The target is an HTH araC/xylS-type domain-containing protein from Bacillota.

Target sequence: MSSMDEVIMAINFIEANLTKKMDLDMISGAVHYSKYHLHRVFSDTVGLTIHDYIQRRQLTESAKLLVFSCKPIVQIAFLSGYQSQQAFTNAFTAMYRMPPNMYRENERFSPSE

Starting nanobody binder (both chains are numbered sequentially): QVQLVESGGGLVQAGGSLRLSCAASGSISEINIMGWYRQAPGKQREVVATSFGGNYIKYADSVKGRFTISRDNDKNTVDLQMNNLKPEDTADYYCRALVKLLSGSIDLYWGQGTQVTVSS

A model of the two together, with the target as the first chain:
């Protein structure tokens, strides 16, 4: 099995588990590969760390939930793999340059046309 | 199947500029990651610049401030503007993309590469 196949397996595992808190141990166990090698190969192949990839994917899905659902922000934080609303709000704000509640208001108002 | 095609390589004097372009075609639903990698003769391949989702960009330290990645999601292209080129930038440059196919599968594609030579 080539190192590219292992990276694709890791990505598919991540994509199937976006609603959960994930760490490198969980992913390396699922693909049966050492943590150090997986971390290096993923970064070399994808151009992002596994942690960065997971975070960005989870926050992208949370943005969809903010716009297209009525779920409370605390519930979206949990569904995005965060253990608190504060951690979610901090990460979302860093990525989208506004807090989740403002993002929801702006996107529902602006793109309704 | 997906094909990545690079263009824009060539010979340039130190201090000069080149613009590389990469176009993706095929059965594409979405491209989450597009980026540029390079490999000099006898060296390991290294990441040059990565664009994720169009709103997150990461550069290698050696090219920060000199190279700019840009992406056109409508055309499925990624460009690399390379300014103030140095002989150390001489390498084969490869486009790479993480692609969600129309089938729903996620897979990784490379381009064929384009040679950049920077003479002193």
């Amino acid at each position: 099995m080539s190192s590219m196949d292992e990276v694709i397996m890791a990505i598919n595992f991540i994509e199937a588990n976006l609603t959960k808190k994930m760490d490198l141990d969980m992913i390396s166990g699922a693909v049966h590969y050492s943590k150090y090698h997986l971390h290096r190969v993923f970064s070399d192949t994808v151009g992002l760390t596994i942690h960065d990839y997971i975070q960005r994917r989870q926050l992208t899905e949370s943005a969809k939930l903010l716009v297209f659902s009525c779920k409370p922000i605390v519930q979206i934080a949990f569904l995005s793999g965060y253990q608190s609303q504060q951690a979610f709000t901090n990460a979302f704000t860093a990525m989208y340059r506004m807090p989740p509640n403002m993002y929801r208001e702006n996107e529902r108002f602006s793109p309704s046309e | 199947q997906v094909q990545l095609v690079e263009s824009g390589g060539g010979l340039v004097q130190a201090g000069g500029s080149l613009r590389l372009s990469c176009a993706a075609s095929g059965s594409i639903s979405e491209i989450n990651i597009m980026g540029w990698y390079r490999q000099a003769p006898g060296k390991q391949r290294e990441v040059v610049a990565t664009s994720f989702g169009g709103n997150y960009i990461k550069y290698a330290d050696s090219v920060k401030g000199r190279f700019t990645i840009s992406r056109d999601n409508d055309k499925n292209t990624v460009d690399l503007q390379m300014n103030n080129l140095k002989p150390e930038d001489t390498a084969d440059y490869y486009c790479r993309a993480l692609v969600k196919l129309l089938s729903g599968s996620i897979d990784l594609y490379w381009g064929q590469g384009t040679q950049v030579t920077v003479s002193s």

All structures here, and all judgments of whether binding rises, falls or holds, are computed rather than measured.

## Round 1

Would I31V+D107N outcompete the starting design, our first incumbent? The binder's Ile31 in CDR1 has no stable contact, and its Asp107 in CDR3 only grazes target Ile8.

Result: Plausibly not; they look evenly matched in the prediction. Val31 makes no lasting contact either, and Asn107 still grazes target Ile8. Both positions probably lie too far out for such mild replacements to matter. The incumbent stays.

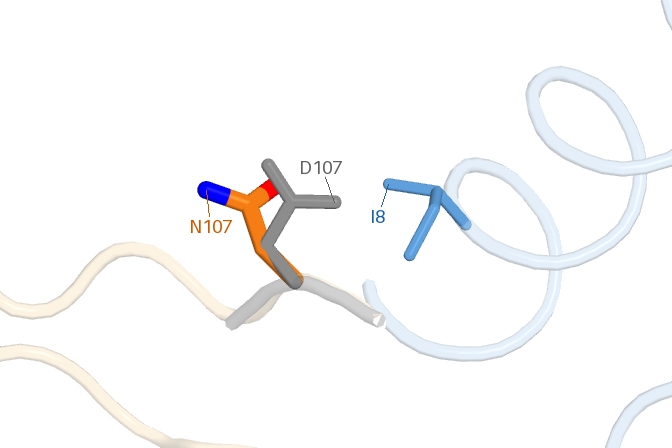
D107N near target Ile8, with the old side chain gray, the new one orange and target residues blue. Only one of the repeated predictions is pictured each time, with dashes for its possible hydrogen bonds; the description keeps to bonds found in a majority of the models.

## Round 2

Gain, loss or no change from N32I+K100R? The binder's Asn32 in CDR1 brushes target Arg57, while its Lys100 in CDR3 has no regular partner.

Result: A large predicted gain, and both replacements are carried forward. Ile32 lightly touches target Tyr53 and Arg57. Arg100 forms a salt bridge with target Glu15, despite lying near the like charge of target Arg57. Elsewhere, binder Lys58 now packs against target Leu48 and pairs with target Asp52. The new charge pairs may explain the gain, but neither replacement can be credited alone.

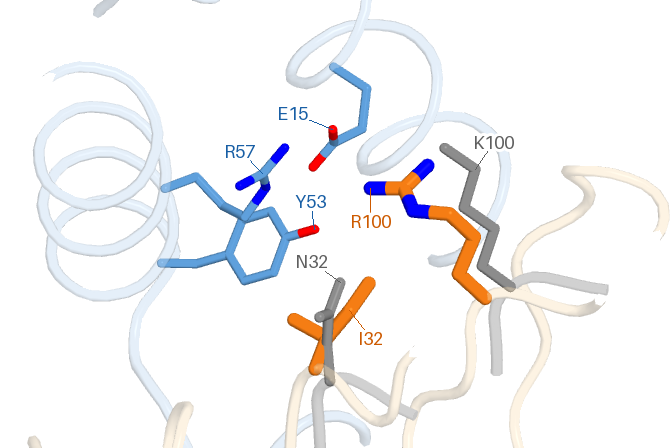
K100R and N32I with target Glu15, Tyr53 and Arg57.

## Round 3

Is T50S+F52T a help, a hindrance or neither? In the binder's CDR2, Thr50 rests on target Gly47 and Leu48 and hydrogen-bonds to the Gly47 backbone. Binder Phe52 lies against target Leu48, Tyr53, Arg56, Arg57 and Met95.

Result: A major predicted hindrance, so the incumbent stays. The variant cannot be placed reliably on the target. Both side chains shrink, and losing a ring that touches five target residues probably leaves a hollow in the interface.

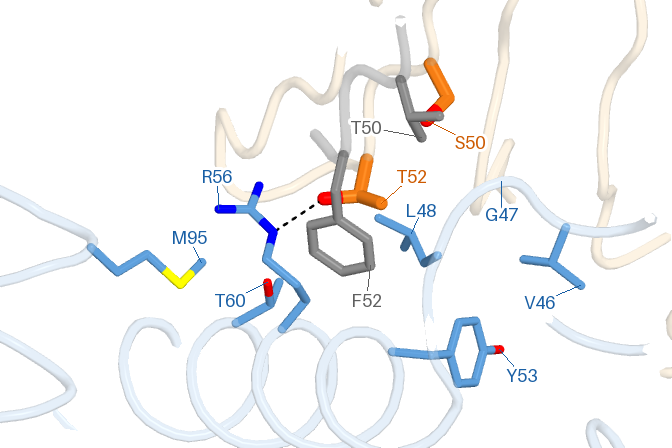
F52T and T50S with target Gly47, Leu48, Tyr53, Arg56 and Met95.

## Round 4

Would K58T+L108Y bind any differently from the incumbent? The binder's Lys58 in CDR2 contacts target Leu48 and forms a salt bridge with target Asp52. Its Leu108 in CDR3 sits against target Met4 and Ile8.

Result: Yes, far more weakly in the prediction, and the pair is dropped. Thr58 only skims target Gly47 and Leu48, and Tyr108 lies on target Ile11 and Val46 instead. Binder Ile33 loses target Leu48, and binder Thr50 loses its hydrogen bond. The missing charge pair could be responsible, as could a ring too bulky for the leucine's place.

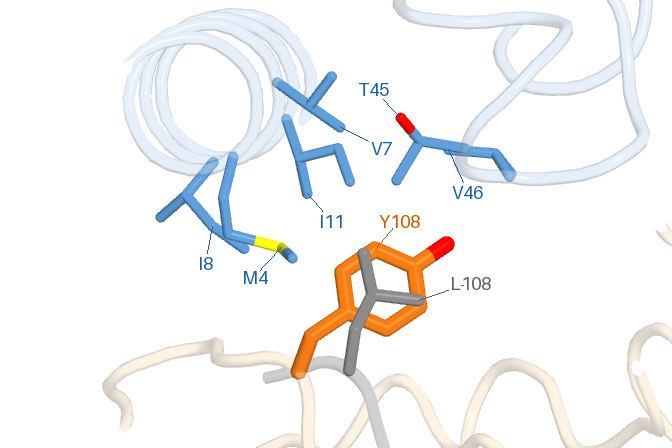
L108Y among target Met4, Ile8, Ile11 and Val46.

## Round 5

Does T50I+F52W+Y56F+L98Q leave affinity intact? The binder's Thr50 holds the target loop at Gly47 and Leu48, next to the broad footprint of binder Phe52. Its Tyr56, also in CDR2, packs against target Leu48, Asp52 and Arg56 and hydrogen-bonds to Asp52. Its Leu98 in CDR3 touches target Ile11 and Tyr53.

Result: No, predicted affinity drops sharply, and the incumbent stays. Ile50 has no stable contact, Trp52 keeps only target Leu48 and Arg56, and Phe56 moves to target Met95. Gln98 hydrogen-bonds to target Tyr53 but leaves target Ile11, which binder Leu108 picks up. Binder Ile33, Val47 and Lys58 lose contacts with the target loop, suggesting that the reshaped CDR2 no longer seats against it.

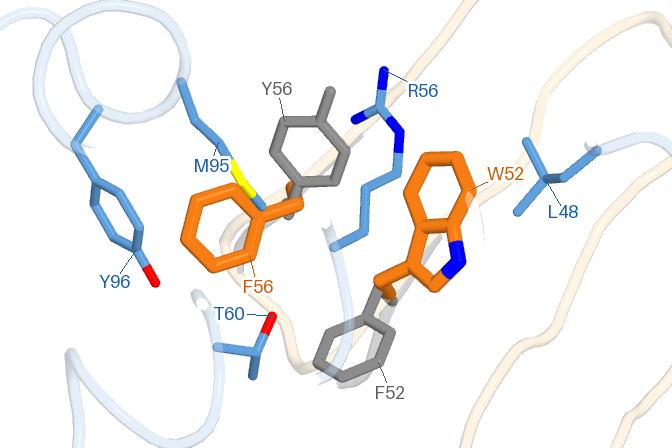
F52W and Y56F with target Leu48, Arg56 and Met95, the old binder laid onto the new pose.

## Round 6

Would N55L+L108D outcompete the incumbent? The binder's Asn55 in CDR2 rests on target Met95, and its Leu108 on target Met4 and Ile8.

Result: No, it is predicted to lose heavily and is discarded. No dependable binding arrangement emerges. Aspartate would bring a charge to a hydrophobic patch, where it gives up water without finding a partner, though Leu55 may also contribute.

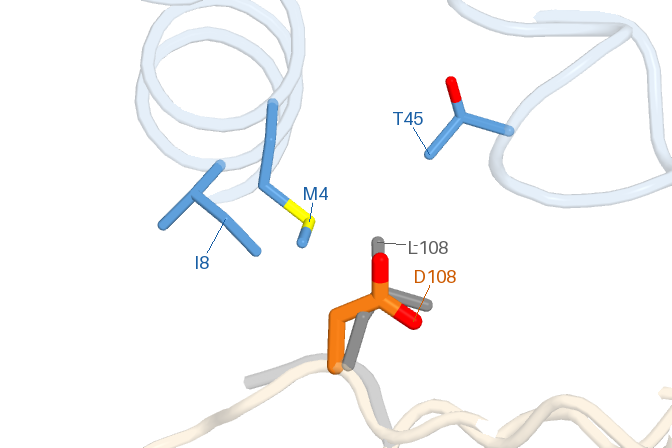
L108D near target Met4, Ile8 and Thr45, the variant laid onto the earlier design's pose.

## Round 7

Gain, loss or no change from Y56W+L98Y? The binder's Tyr56 contacts target Leu48 and Arg56 and hydrogen-bonds to target Asp52. Its Leu98 spans target Ile11 and Tyr53.

Result: A large predicted loss, leaving the incumbent in place. Trp56 keeps target Leu48 and Arg56 but not Asp52. Tyr98 leaves target Tyr53 and lies against target Val7, Ile11 and Val46. Binder Ile106 gains a backbone hydrogen bond to target Asn12, but binder Ile33 and Thr50 lose contacts with the target loop. The larger rings may push the binder out of register.

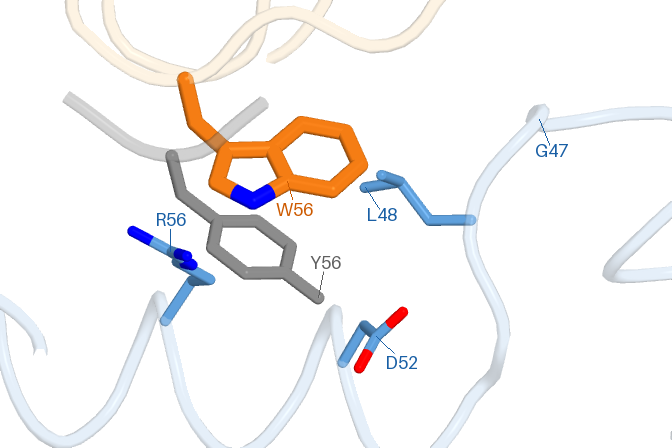
Y56W with target Gly47, Leu48, Asp52 and Arg56.

## Round 8

What is the verdict on I32R+N55S+Y56R+I106P: help, hindrance or neither? The binder's Ile32 grazes target Tyr53 and Arg57, its Asn55 meets target Met95, and its Tyr56 meets target Leu48, Asp52 and Arg56. In CDR3, binder Ile106 packs against target Ile11 and Glu15.

Result: A severe predicted hindrance, and nothing is kept. The modelled placement is unreliable. Both new arginines would sit near target arginines, and proline restricts the CDR3 backbone, so several causes are plausible.

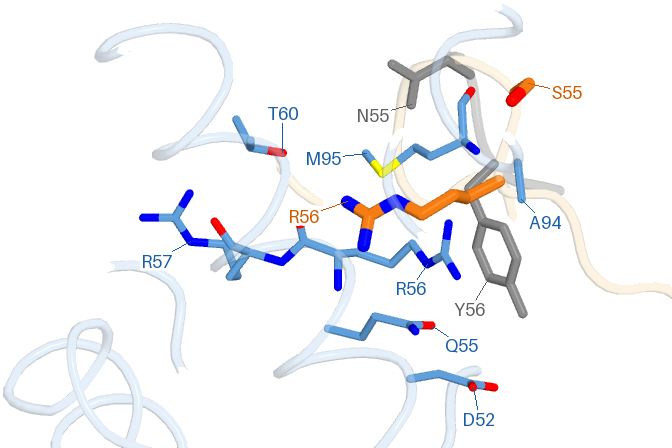
Y56R and N55S near target Asp52, Arg56, Arg57 and Met95, the variant laid onto the earlier design's pose.

## Round 9

Would Y56F+I106V change how the binder holds the target? The hydroxyl of binder Tyr56 hydrogen-bonds to target Asp52, and binder Ile106 covers target Ile11 and Glu15.

Result: Yes, predicted binding is weaker, and the incumbent stays. Phe56 still packs against target Leu48 and Arg56 but cannot make the hydrogen bond. Val106 keeps target Ile11 and gains a backbone hydrogen bond to target Asn12, but loses target Glu15. Binder Ile33, Thr50 and Lys58 each lose a contact with the target loop. The missing hydroxyl and the shorter side chain at 106 could both matter.

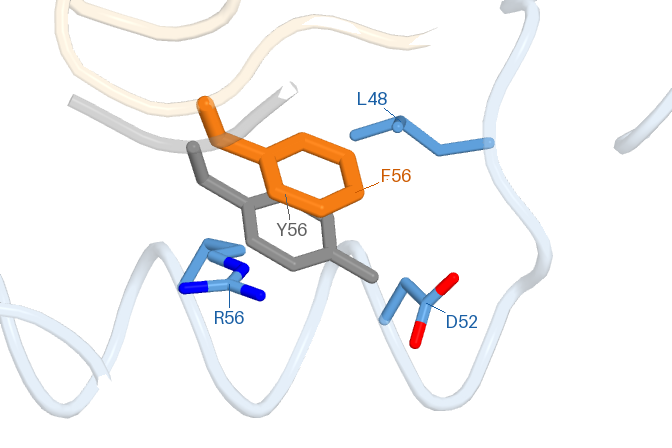
Y56F with target Leu48, Asp52 and Arg56.

## Round 10

Does affinity survive I33R+D107N? The binder's Ile33 in CDR1 nestles against target Leu48 and Tyr53, while its Asp107 just reaches target Ile8.

Result: No, predicted affinity falls steeply, and the pair is dropped. No convincing complex is found. D107N was tolerated in round 1, so suspicion falls on Arg33, a long, charged side chain in a hydrophobic spot.

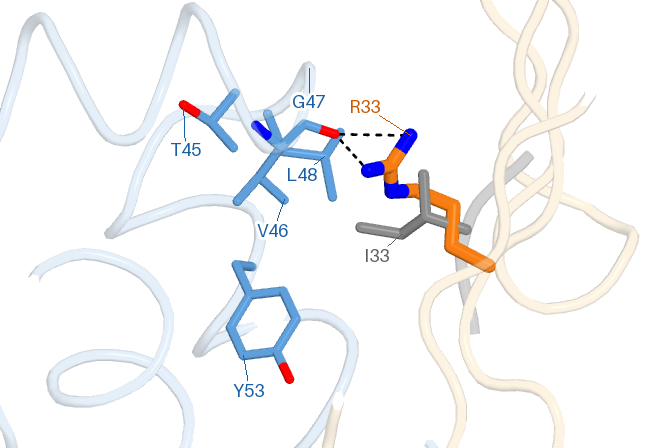
I33R with target Gly47, Leu48 and Tyr53.

## Round 11

Would I32K+F52E beat the incumbent? The binder's Ile32 lightly touches target Tyr53 and Arg57, and its Phe52 contacts both, plus target Leu48, Arg56 and Met95.

Result: No, it is predicted to lose by a wide margin, so the incumbent stays. Its position on the target is uncertain. Glutamate might seem a match for the target's arginines, but it probably cannot replace the ring's broad packing. Lys32 may also be repelled by target Arg57.

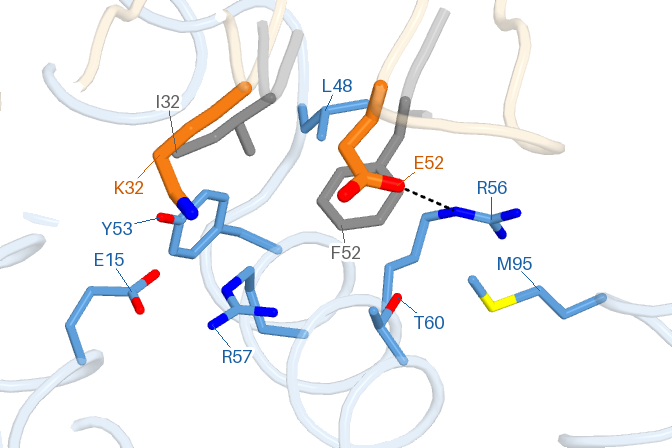
F52E and I32K with target Leu48, Tyr53, Arg56, Arg57 and Met95.

## Round 12

Gain, loss or no change from I32L+Y56F+L98N+D107I? The binder's Ile32 and Asp107 make only glancing contacts. Its Tyr56 hydrogen-bonds to target Asp52, and its Leu98 packs against target Ile11 and Tyr53.

Result: A large predicted loss, and all four are discarded. No trustworthy pose is obtained. Removing the hydroxyl at 56 while putting a short, polar residue at 98 plausibly weakens two parts of the interface at once.

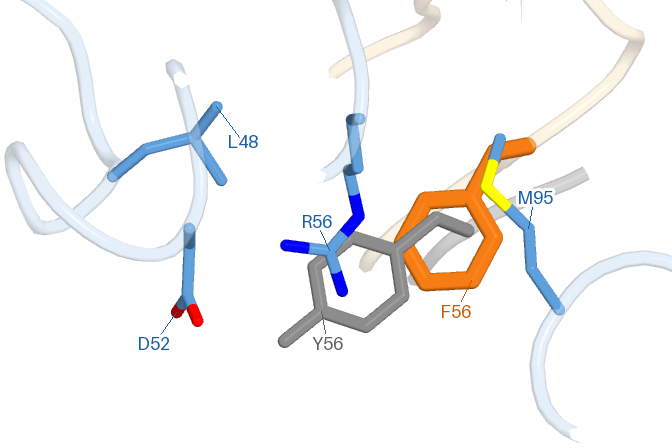
Y56F with target Leu48, Asp52, Arg56 and Met95.

## Round 13

Does I33P+I106T help, hinder or do neither? The binder's Ile33 lies on target Leu48 and Tyr53, and its Ile106 on target Ile11 and Glu15.

Result: It hinders greatly in the prediction, and the incumbent stays. The variant finds no well-defined seat. Both replacements remove hydrophobic surface, and proline may also distort CDR1.

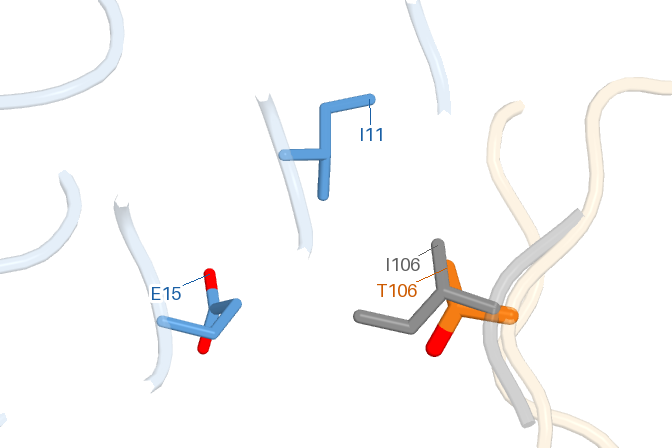
I106T near target Ile11 and Glu15, the variant laid onto the earlier design's pose.

## Round 14

Would L98Y+R100Y bind any differently from the incumbent? The binder's Leu98 touches target Ile11 and Tyr53, and its Arg100 pairs with target Glu15 near target Arg57.

Result: Yes, much more weakly by computation, and neither is kept. The complex cannot be modelled with assurance. Tyrosine at 100 cannot form the salt bridge, and at 98 it may be too large, as round 7 also suggests.

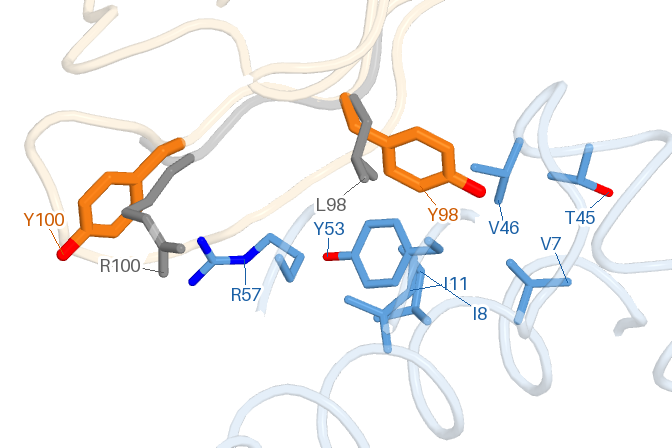
L98Y and R100Y near target Ile11, Tyr53 and Arg57, the variant laid onto the earlier design's pose.

## Round 15

Does F52Y+D107N leave affinity intact? The binder's Phe52 packs against target Leu48, Tyr53, Arg56, Arg57 and Met95, and its Asp107 brushes target Ile8.

Result: No, predicted affinity actually increases, and this variant becomes the incumbent. Tyr52 packs against target Arg56 and Arg57 and hydrogen-bonds to target Thr60 and the Arg56 backbone. Asn107 still only brushes target Ile8. Since D107N made little difference in round 1, the likelier cause is Tyr52, which keeps a ring of similar size and adds a hydroxyl with partners in reach.

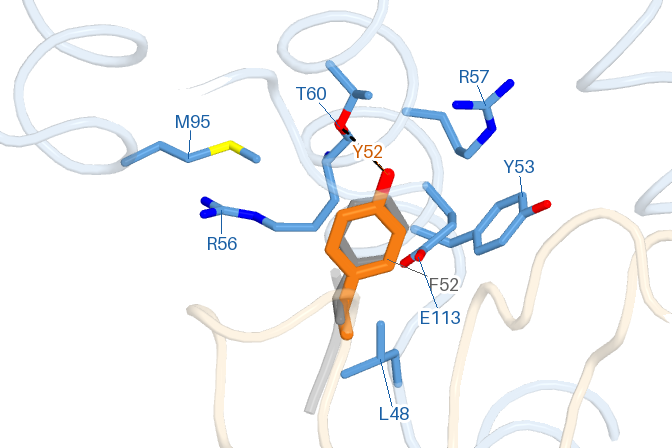
F52Y with target Tyr53, Arg56, Arg57 and Thr60.

## Round 16

Would G54E+R96T+S105T+I106F outcompete the incumbent? The binder's Gly54 in CDR2 and Ser105 in CDR3 have no stable contacts. Also in CDR3, its Arg96 grazes target Thr45, and its Ile106 packs against target Ile11 and Glu15.

Result: Yes, it is predicted to, and all four are carried forward. Glu54 and Thr96 make no lasting contact, and Thr105 just touches target Asn12. Phe106 covers target Ile11 and Glu15 and adds a backbone hydrogen bond to target Asn12, while binder Leu108 gains target Ile11.

Better packing on this target helix may outweigh what is lost: binder Thr50's hydrogen bond, binder Lys58's contact with target Leu48, and binder Arg100's salt bridge. No single replacement can take the credit.

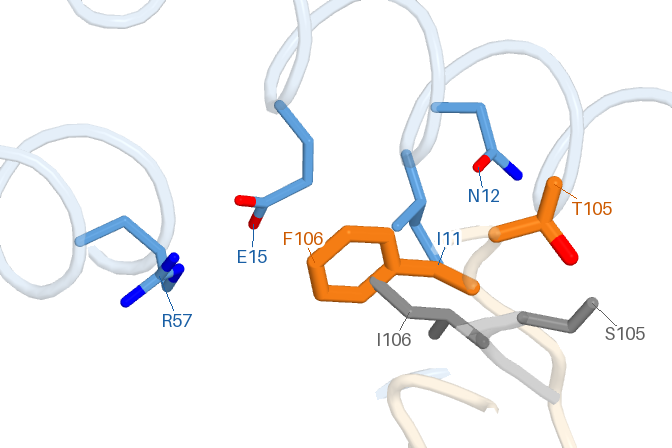
I106F and S105T with target Ile11, Asn12 and Glu15.

## What the predictions favor

The best design carries N32I+F52Y+G54E+R96T+K100R+S105T+I106F+D107N. It is predicted to bind far better than the start, with a confidently modelled interface.

Final sequence: QVQLVESGGGLVQAGGSLRLSCAASGSISEIIIMGWYRQAPGKQREVVATSYGENYIKYADSVKGRFTISRDNDKNTVDLQMNNLKPEDTADYYCTALVRLLSGTFNLYWGQGTQVTVSS

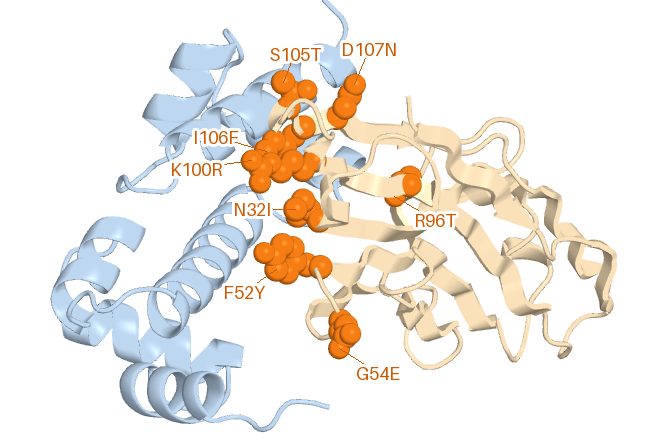
The whole final complex, with the target pale blue, the binder pale orange and side chains that differ from the start as orange spheres.

The predictions favor hydrophobic cover for the target helix bearing Met4, Ile8 and Ile11. The binder supplies it with Leu98, Phe106, Leu108 and framework Trp110. Around target Gly47, Leu48 and Tyr53, they favor compact, uncharged side chains: binder Ile33, Thr50 and framework Val47.

Near target Arg56, they favor two tyrosines that combine packing with hydrogen bonds. Binder Tyr52 reaches target Thr60 and the Arg56 backbone, and binder Tyr56 reaches target Asp52. Binder Ile32 adds packing against target Arg57. The salt bridge from binder Arg100 appears dispensable, as the best design lacks it.

Since replacements always came in groups, the cautions are inferences. On the binder, the predictions argue against positive charge at 32, charge or proline at 33, and losing the ring at 52 or the hydroxyl at 56. They also disfavor tryptophan at 52 or 56, polar side chains or tyrosine at 98 or 108, and anything smaller than isoleucine at 106.